# Shaping an antibody Fv against a PTS EIIB domain

The target is a PTS EIIB type-1 domain-containing protein from Aerococcaceae.

Target sequence: MDNSQIATQIVENIGKENIIDFTKCATRLRFKVKDESIINSALIEALDGVSGTTFLNNQFQVFVALGKIQKVFEEVKAIV

Starting Fv, with VH and VL each numbered sequentially: VH: QVQLQQSGPELVKPGASVKISCKASGYNFATYFTNWVKQRPGQGLEWIGRIIAYNGKTNYSEKFKGKATLTADKSSSTAYMHLSSLTSVDSAVYFCARQSSAGRSSHELDYWGQGTSVTVSS VL: DILLTQSPAILSVSPGERVSLSCRASQSILNFLHWYQQRTNGSPRPLIKYSSTLESGIPSRFSGSGSGTDFTLNINSVESEDIADYFCQQRLLDPTTFGAGTKLELK

A model of the two together, with the target as the first chain:
Amino acid sequence: MDNSQIATQIVENIGKENIIDFTKCATRLRFKVKDESIINSALIEALDGVSGTTFLNNQFQVFVALGKIQKVFEEVKAIV
Amino acid sequence: QVQLQQSGPELVKPGASVKISCKASGYNFATYFTNWVKQRPGQGLEWIGRIIAYNGKTNYSEKFKGKATLTADKSSSTAYMHLSSLTSVDSAVYFCARQSSAGRSSHELDYWGQGTSVTVSS
Amino acid sequence: DILLTQSPAILSVSPGERVSLSCRASQSILNFLHWYQQRTNGSPRPLIKYSSTLESGIPSRFSGSGSGTDFTLNINSVESEDIADYFCQQRLLDPTTFGAGTKLELK
Repeated sequence: MDNSQIATQIVENIGKENIIDFTKCATRLRFKVKDESIINSALIEALDGVSGTTFLNNQFQVFVALGKIQKVFEEVKAIV
Repeated sequence: QVQLQQSGPELVKPGASVKISCKASGYNFATYFTNWVKQRPGQGLEWIGRIIAYNGKTNYSEKFKGKATLTADKSSSTAYMHLSSLTSVDSAVYFCARQSSAGRSSHELDYWGQGTSVTVSS
Repeated sequence: DILLTQSPAILSVSPGERVSLSCRASQSILNFLHWYQQRTNGSPRPLIKYSSTLESGIPSRFSGSGSGTDFTLNINSVESEDIADYFCQQRLLDPTTFGAGTKLELK
């Protein structure tokens, strides 16, 4: 999957309208969401370049490979 | 009525291989990770790895890389674990378990199979 | 790897007693701790998720508490059907890890 496809699948499985805000750190995309119960974390963890998810500091966080995270973040920004 | 039904007990010789099955019913098997866990008497539980049949993605515990191979068949809703080059430390009960997919990054194992006993006899 | 240390290893009780089982993590796992019950010859059964959230169908005599590194499972009044092994599990970080368990047995 290319980075645009990864970003699209992340946003779809969180729910585009469910995203309040998002940022990143060195290893994770970080999403503030309206309702964490509707997120499909297993399908996000199934994506190429995603090694896991967690819910921490009131954010849904997606671990993305270091070589991909900046480009995937930019693609998420273009969608949201 | 989520159910995970595992294959029966295995008695094998050292150096052999075994393939354990885990047939799922009552849910959309393809979209949930299936996890595998080892339990030796008095040793507690060890996570082996997980697989999602949607695209065949796997994650392995470092300890079990080279020992365990996970596969899944969407059409039969069945996960498989192949254990190679068996020795006495591989004698254990092996469980498959469904990974919860809901909400807060939940990695709890919400439904478990009945376990498959593997005995490696010399 | 995150080490989970459960104590005591074995706890002998009479029906009606209140018990507390301990699970301690080698580093903070926030509230990402889950408890399982495993009866003799049975599979693990989910009991409590996220330290304190009771699983559906689990009797209210079970409760959980704690965050960070120190966690407790309580059984308010032990019944004979509660005789089992109890395991904690963390899933803040891969690999997910389990404690060695507490065996709850009858006096």

Every structure and outcome here is a computed prediction, not a laboratory measurement.

## VL CDR3 and the VH loops

Problem: Does VL p.Asp94Phe help or harm predicted binding?

Solution: It helps, and becomes the baseline. Neither side chain touches the target steadily, so the effect may be indirect. VH Arg50 gains a salt bridge to target Glu45, and VH His107 packs against that glutamate.

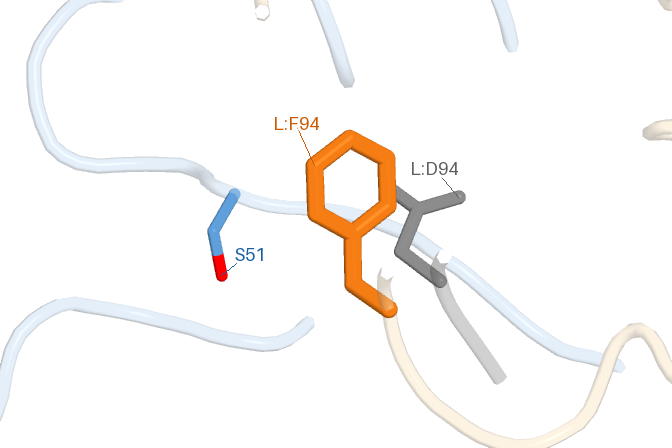
VL p.Asp94Phe near Ser51, with the old side chain gray, the new one orange and target residues blue. Throughout, dashed lines are the polar contacts of just the one model drawn; a bond that most other predictions lack is treated as absent in the text.

Problem: Is VH p.Ser101Glu predicted to bind more tightly or more loosely than the baseline?

Solution: Far more loosely. In CDR3, VH Ser101 hydrogen-bonds through its backbone to target Ser41 and rests against Ala42. Glutamate only grazes this stretch, suggesting that a long, charged side chain prevents the close approach those bonds need.

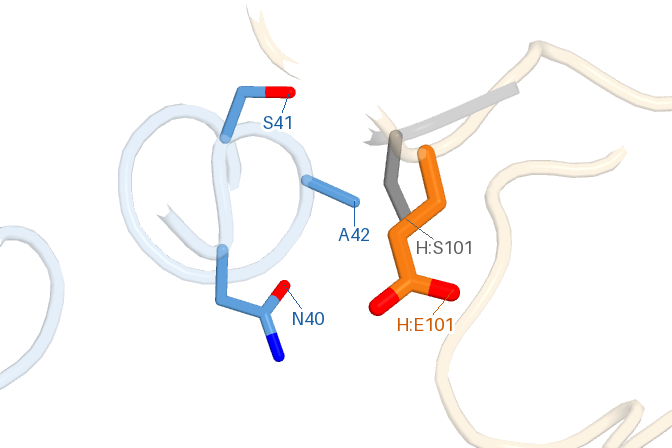
VH p.Ser101Glu with target Asn40, Ser41 and Ala42.

Problem: With VH p.Asn55Ile, does the modelled binder become less sticky?

Solution: Yes, much less. VH Asn55, in CDR2, hydrogen-bonds to the backbone of target Ala46, whereas the variant cannot be placed reliably on the target. Isoleucine lacks a polar group, and its branched shape may also strain the loop.

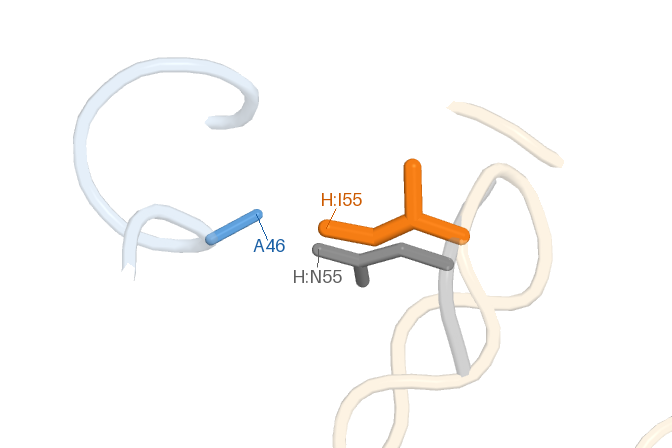
VH p.Asn55Ile with target Ala46.

Problem: Does VH p.Lys57Tyr + VH p.Ser106Leu + VL p.Phe32Thr leave predicted affinity intact?

Solution: Yes, roughly, and the baseline stays. VH Tyr57 still meets target Ala46 but lacks lysine's hydrogen bonds to the backbone of Glu45, Leu47 and Val50. VL Thr32 gives up phenylalanine's packing on target Thr54 and Leu56. However, VH Leu106 packs against target Thr54, Phe55 and Phe60, where serine made little contact, so gains and losses may cancel. The VH Asn55 bond also disappears, suggesting that it is not indispensable by itself.

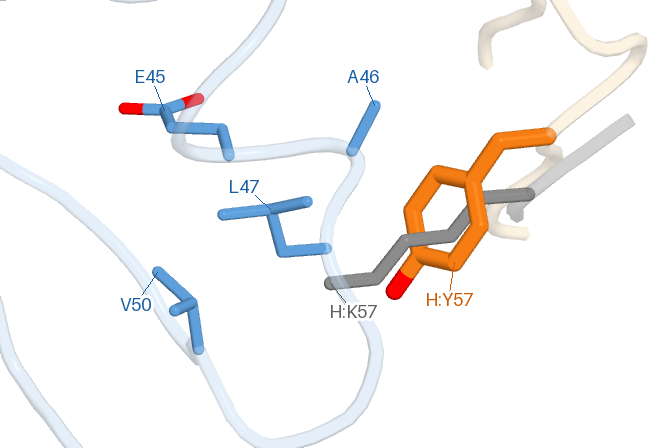
VH p.Lys57Tyr with target Glu45, Ala46, Leu47 and Val50.

Problem: How would you characterise the predicted binding of VH p.His107Ile?

Solution: Impaired. VH His107, in CDR3, packs against and hydrogen-bonds to both target Glu45 and Thr53, the latter at its backbone. Isoleucine keeps no lasting contact. A new salt bridge from VL Arg91 to target Glu45 apparently cannot make up for the polar ring.

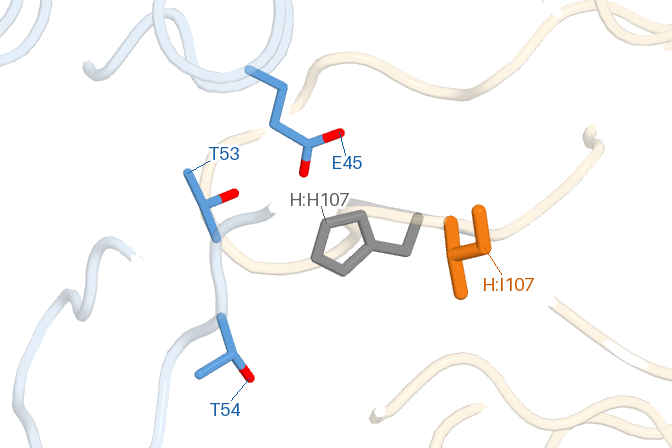
VH p.His107Ile with target Glu45, Thr53 and Thr54.

Problem: Would VH p.Phe33Asn + VH p.Asn55Leu + VH p.Ser106Thr be a predicted upgrade?

Solution: No, a steep downgrade, with no dependable binding arrangement. The variant removes the VH Phe33 ring from target Ala42 and Glu45, and again makes VH position 55 nonpolar. The replaced VH Ser106 only brushes the target. No single substitution can be blamed.

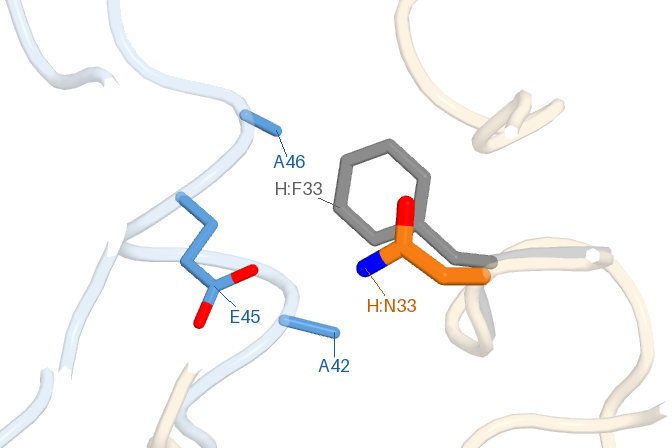
VH p.Phe33Asn, laid onto the earlier design's pose, with target Ala42, Glu45 and Ala46.

## The CDR3 loops

Problem: Does VH p.Ser101Asn help or harm predicted binding?

Solution: It helps greatly, and becomes the baseline. Asparagine keeps serine's backbone bonds to target Ser41 and its contact with Ala42, while adding packing against Asn40. VH Gly103 also gains a backbone-to-backbone bond with target Ile39. This compact, neutral amide seems to seat the loop better, even though VH His107 lets go of target Glu45.

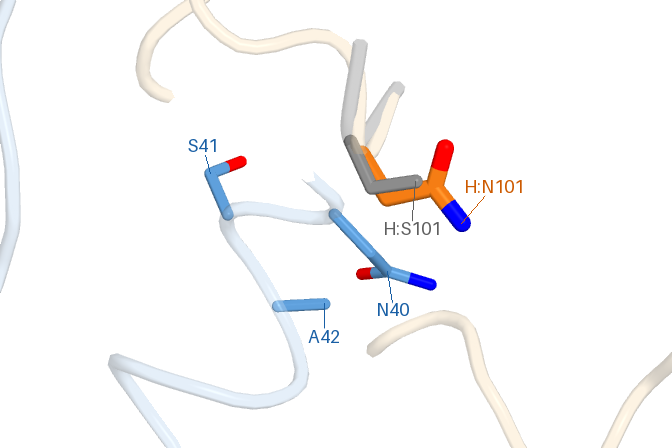
VH p.Ser101Asn with target Asn40, Ser41 and Ala42.

Problem: Is VL p.Thr96Leu expected to bind more tightly or more loosely?

Solution: Neither; it binds about as well, and the baseline stays. Neither residue at this CDR3 position holds a contact with the target, so the added hydrophobic surface presumably goes unused.

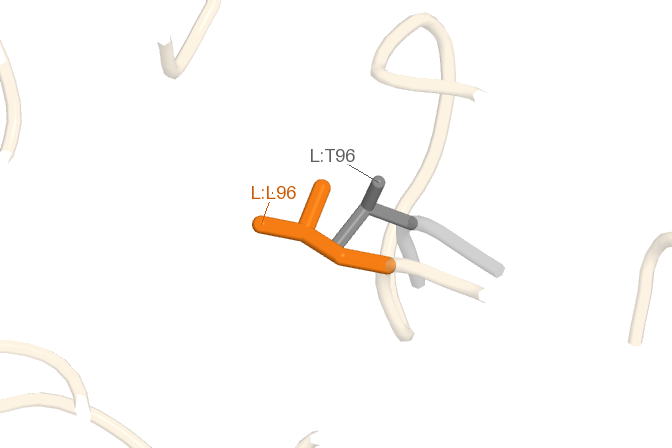
VL p.Thr96Leu, with no target residue close enough to be drawn.

Problem: Does VH p.Arg104Ser make the binder less sticky in the prediction?

Solution: Yes, less sticky. VH Arg104 forms a salt bridge with target Glu36 and lies against both it and Phe55. Serine hardly reaches either, probably because it lacks arginine's length and positive charge.

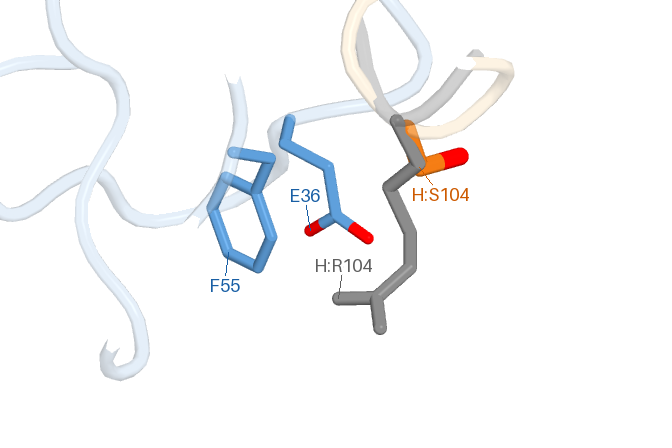
VH p.Arg104Ser with target Glu36 and Phe55.

## VL CDR1 and the VH loops

Problem: Does predicted affinity stay intact with VH p.Gln99Leu + VL p.Leu30Tyr + VL p.Phe32Met?

Solution: No, it drops sharply. VH Leu99 cannot reproduce glutamine's hydrogen bond to target Glu45, and nearby VH Asn101 loses its bonds to target Ser41. VL Tyr30 reaches target Leu56, which leucine does not steadily touch in this baseline, while VL Met32 trades phenylalanine's Leu56 contact for Thr54. The lost polar bonds are a plausible cause, but no substitution is isolated.

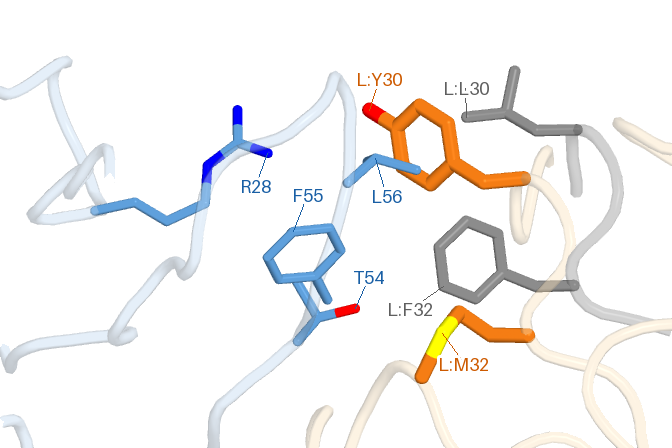
VL p.Leu30Tyr + VL p.Phe32Met with target Arg28, Thr54, Phe55 and Leu56.

Problem: What is the predicted binding outcome of VH p.Ile52Glu + VL p.Leu30Gly + VL p.Phe32Tyr?

Solution: Severely impaired, with no trustworthy placement on the target. VH Ile52 normally covers target Ala42 and Ala46, a nonpolar patch likely to suit glutamate poorly. The variant also removes the VL Leu30 side chain and adds a hydroxyl to VL Phe32, which packs on target Leu56. Any of these may contribute.

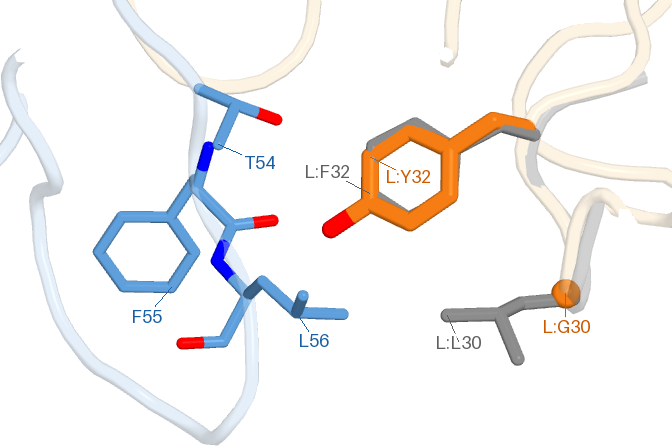
VL p.Leu30Gly + VL p.Phe32Tyr, laid onto the earlier design's pose, with target Thr54, Phe55 and Leu56.

Problem: Suppose VH p.Asn101Tyr is swapped in. Is that a predicted upgrade?

Solution: No, a downgrade. Tyrosine packs against target Asn40, Ser41 and Ala42 and keeps one bond to Ser41, but loses asparagine's backbone-to-backbone pairing with it. VH Gly103 also releases target Ile39. Despite new hydrogen bonds from VH Ser106 and His107, the ring seems too bulky for a snug fit.

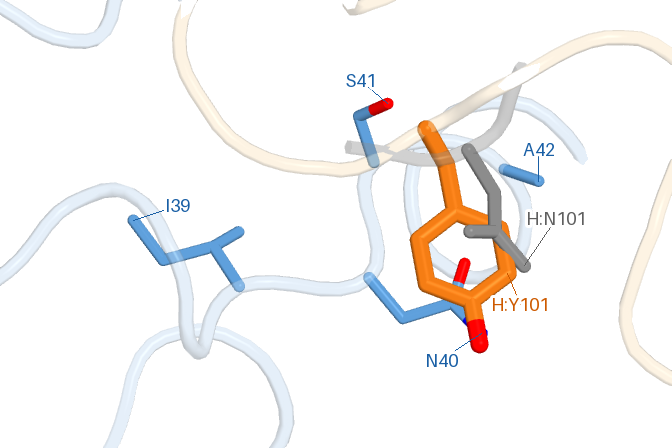
VH p.Asn101Tyr with target Ile39, Asn40, Ser41 and Ala42.

## The loops facing the target's helix and strands

Problem: Does VH p.Lys57His + VH p.Ala102Ser + VL p.Arg91Gly help or harm predicted binding?

Solution: It helps, and all three substitutions enter the baseline. VH His57 packs on target Ala46 as lysine does, but hydrogen-bonds to its backbone instead of Leu47's. VH Ser102 keeps alanine's backbone bond to target Ser41. VL position 91 has no steady contact before or after, yet shrinking it may make room, since VH Ser106 and VL Leu92 now engage target Thr54. The credit belongs to the combination.

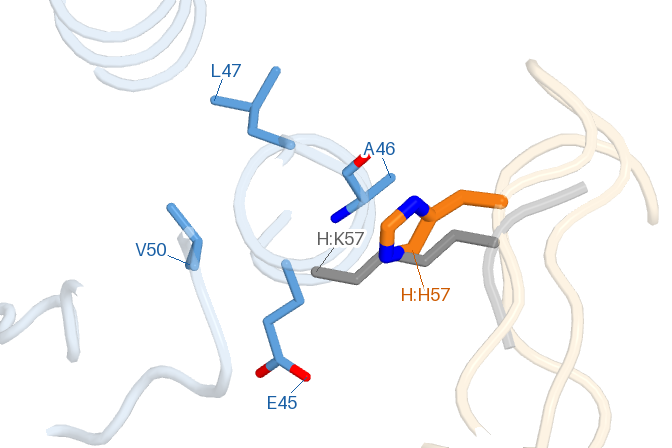
VH p.Lys57His with target Glu45, Ala46, Leu47 and Val50.

Problem: Is VH p.Arg104Gly + VH p.Ser106Gly + VL p.Leu92Val predicted to bind more tightly or more loosely?

Solution: Much more loosely. VH Gly104 forfeits the salt bridge to target Glu36 and the packing on Phe55. VH Gly106 exchanges serine's hold on target Thr54 for a backbone bond to Thr53. VL Val92 still touches target Phe63 but loses Thr54. Shorter side chains and a more flexible loop may both contribute.

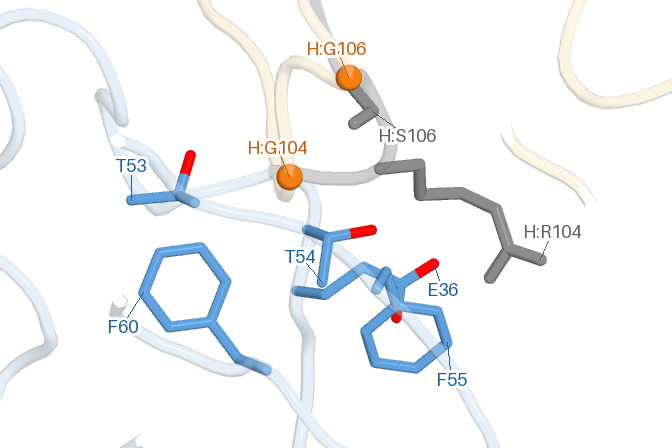
VH p.Arg104Gly + VH p.Ser106Gly with target Glu36, Thr53, Thr54, Phe55 and Phe60.

Problem: With VL p.Leu30Asp, is the binder expected to become less sticky?

Solution: Yes, less sticky. Both residues touch target Leu56, but aspartate sets a charge against a nonpolar side chain, probably a poorer match. VH Ser106 also loses its hydrogen bond to target Thr54.

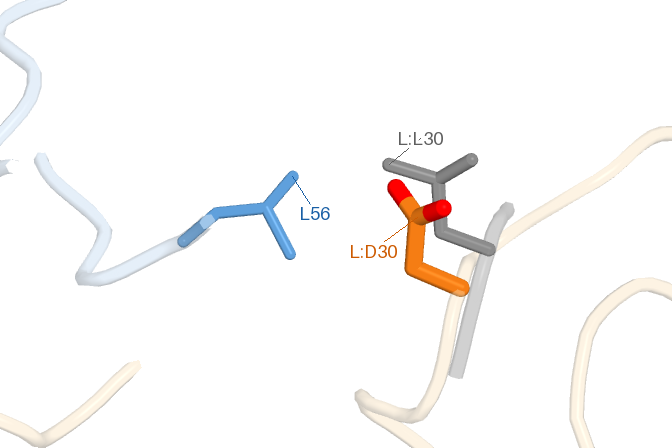
VL p.Leu30Asp with target Leu56.

Problem: Does VH p.Ser102Ile leave modelled affinity intact?

Solution: No, it falls steeply. Serine's backbone bond to target Ser41 disappears, and isoleucine only skims the surface. VH Arg104 stops packing on target Glu36, and VH Ser106 leaves Thr54. Since alanine and serine both support the Ser41 bond, branched bulk probably displaces the loop.

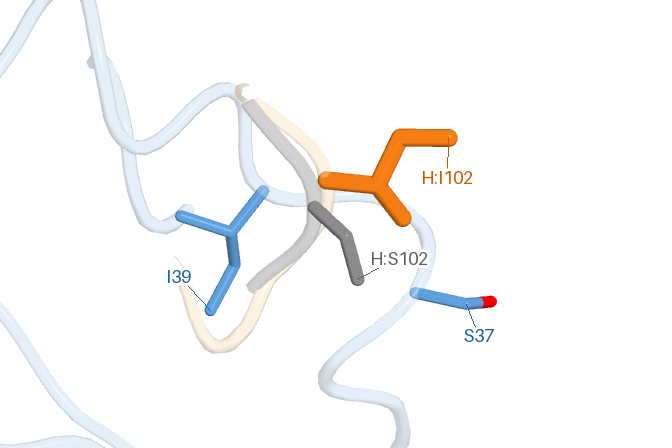
VH p.Ser102Ile with target Ser37 and Ile39.

Problem: How would you describe the predicted binding of VL p.Phe94Leu?

Solution: Heavily impaired. In this baseline VL Phe94 packs against target Ser51, which leucine scarcely reaches. Contacts also vanish at target Asn40 and Thr54. Given that phenylalanine outperforms aspartate too, its ring may help position the surrounding loops.

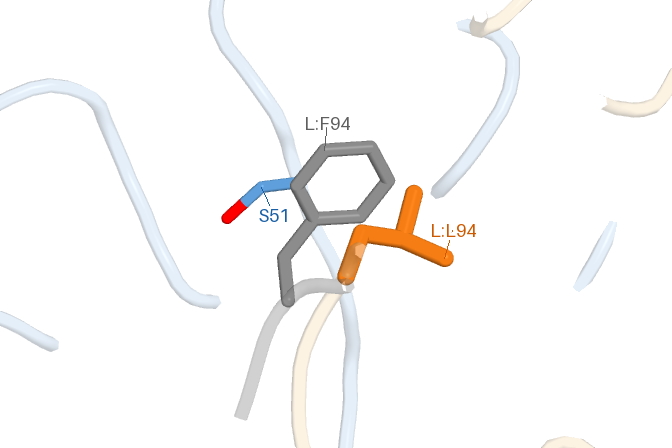
VL p.Phe94Leu with target Ser51.

## What the target wants

The best design carries VH p.Lys57His + VH p.Ser101Asn + VH p.Ala102Ser + VL p.Arg91Gly + VL p.Asp94Phe. It is predicted to bind far better than the start, with a confidently modelled interface.

Final sequence: VH: QVQLQQSGPELVKPGASVKISCKASGYNFATYFTNWVKQRPGQGLEWIGRIIAYNGHTNYSEKFKGKATLTADKSSSTAYMHLSSLTSVDSAVYFCARQSNSGRSSHELDYWGQGTSVTVSS VL: DILLTQSPAILSVSPGERVSLSCRASQSILNFLHWYQQRTNGSPRPLIKYSSTLESGIPSRFSGSGSGTDFTLNINSVESEDIADYFCQQGLLFPTTFGAGTKLELK

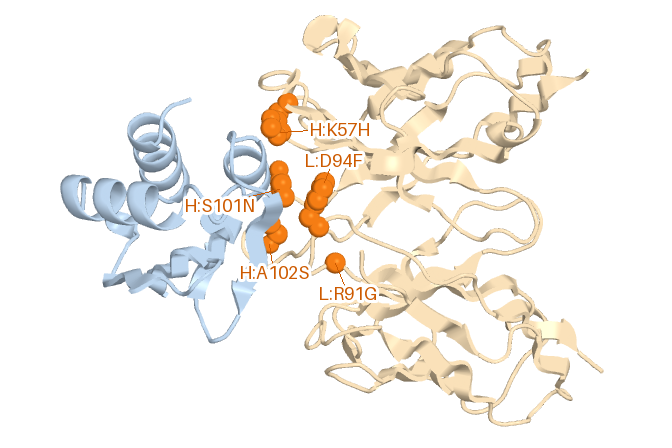
The final complex, with the target pale blue, the binder pale orange and side chains that differ from the start as orange spheres.

The predictions favor a VH CDR3 that fits closely against target Ile39 to Ser41 through backbone hydrogen bonds, with asparagine at VH 101 and a small residue at 102. They favor charged or polar partners for the target's glutamates: VH Arg104 for Glu36, and VH Arg50 and Gln99 for Glu45. Histidine is preferred over isoleucine at VH 107, although its contacts do not persist in the final design.

Along the target's helix, the favored design packs VH Phe33, Ile52 and Tyr54 against Ala42, Leu43 and Ala46, while VH Asn55 and His57 hydrogen-bond to the Ala46 backbone. On the target's strands, VH Ser106 bonds to Thr54, and hydrophobic VL Leu30, Phe32, Leu92 and Phe94 cover Ser51, Thr54, Leu56 and Phe63. Several of these preferences are inferred only from contacts or combined substitutions.

The predictions argue against long or bulky side chains at VH 101 and 102, a nonpolar residue at VH 55, a short one at VH 104, a negative charge at VL 30, and removing the aromatic ring at VL 94.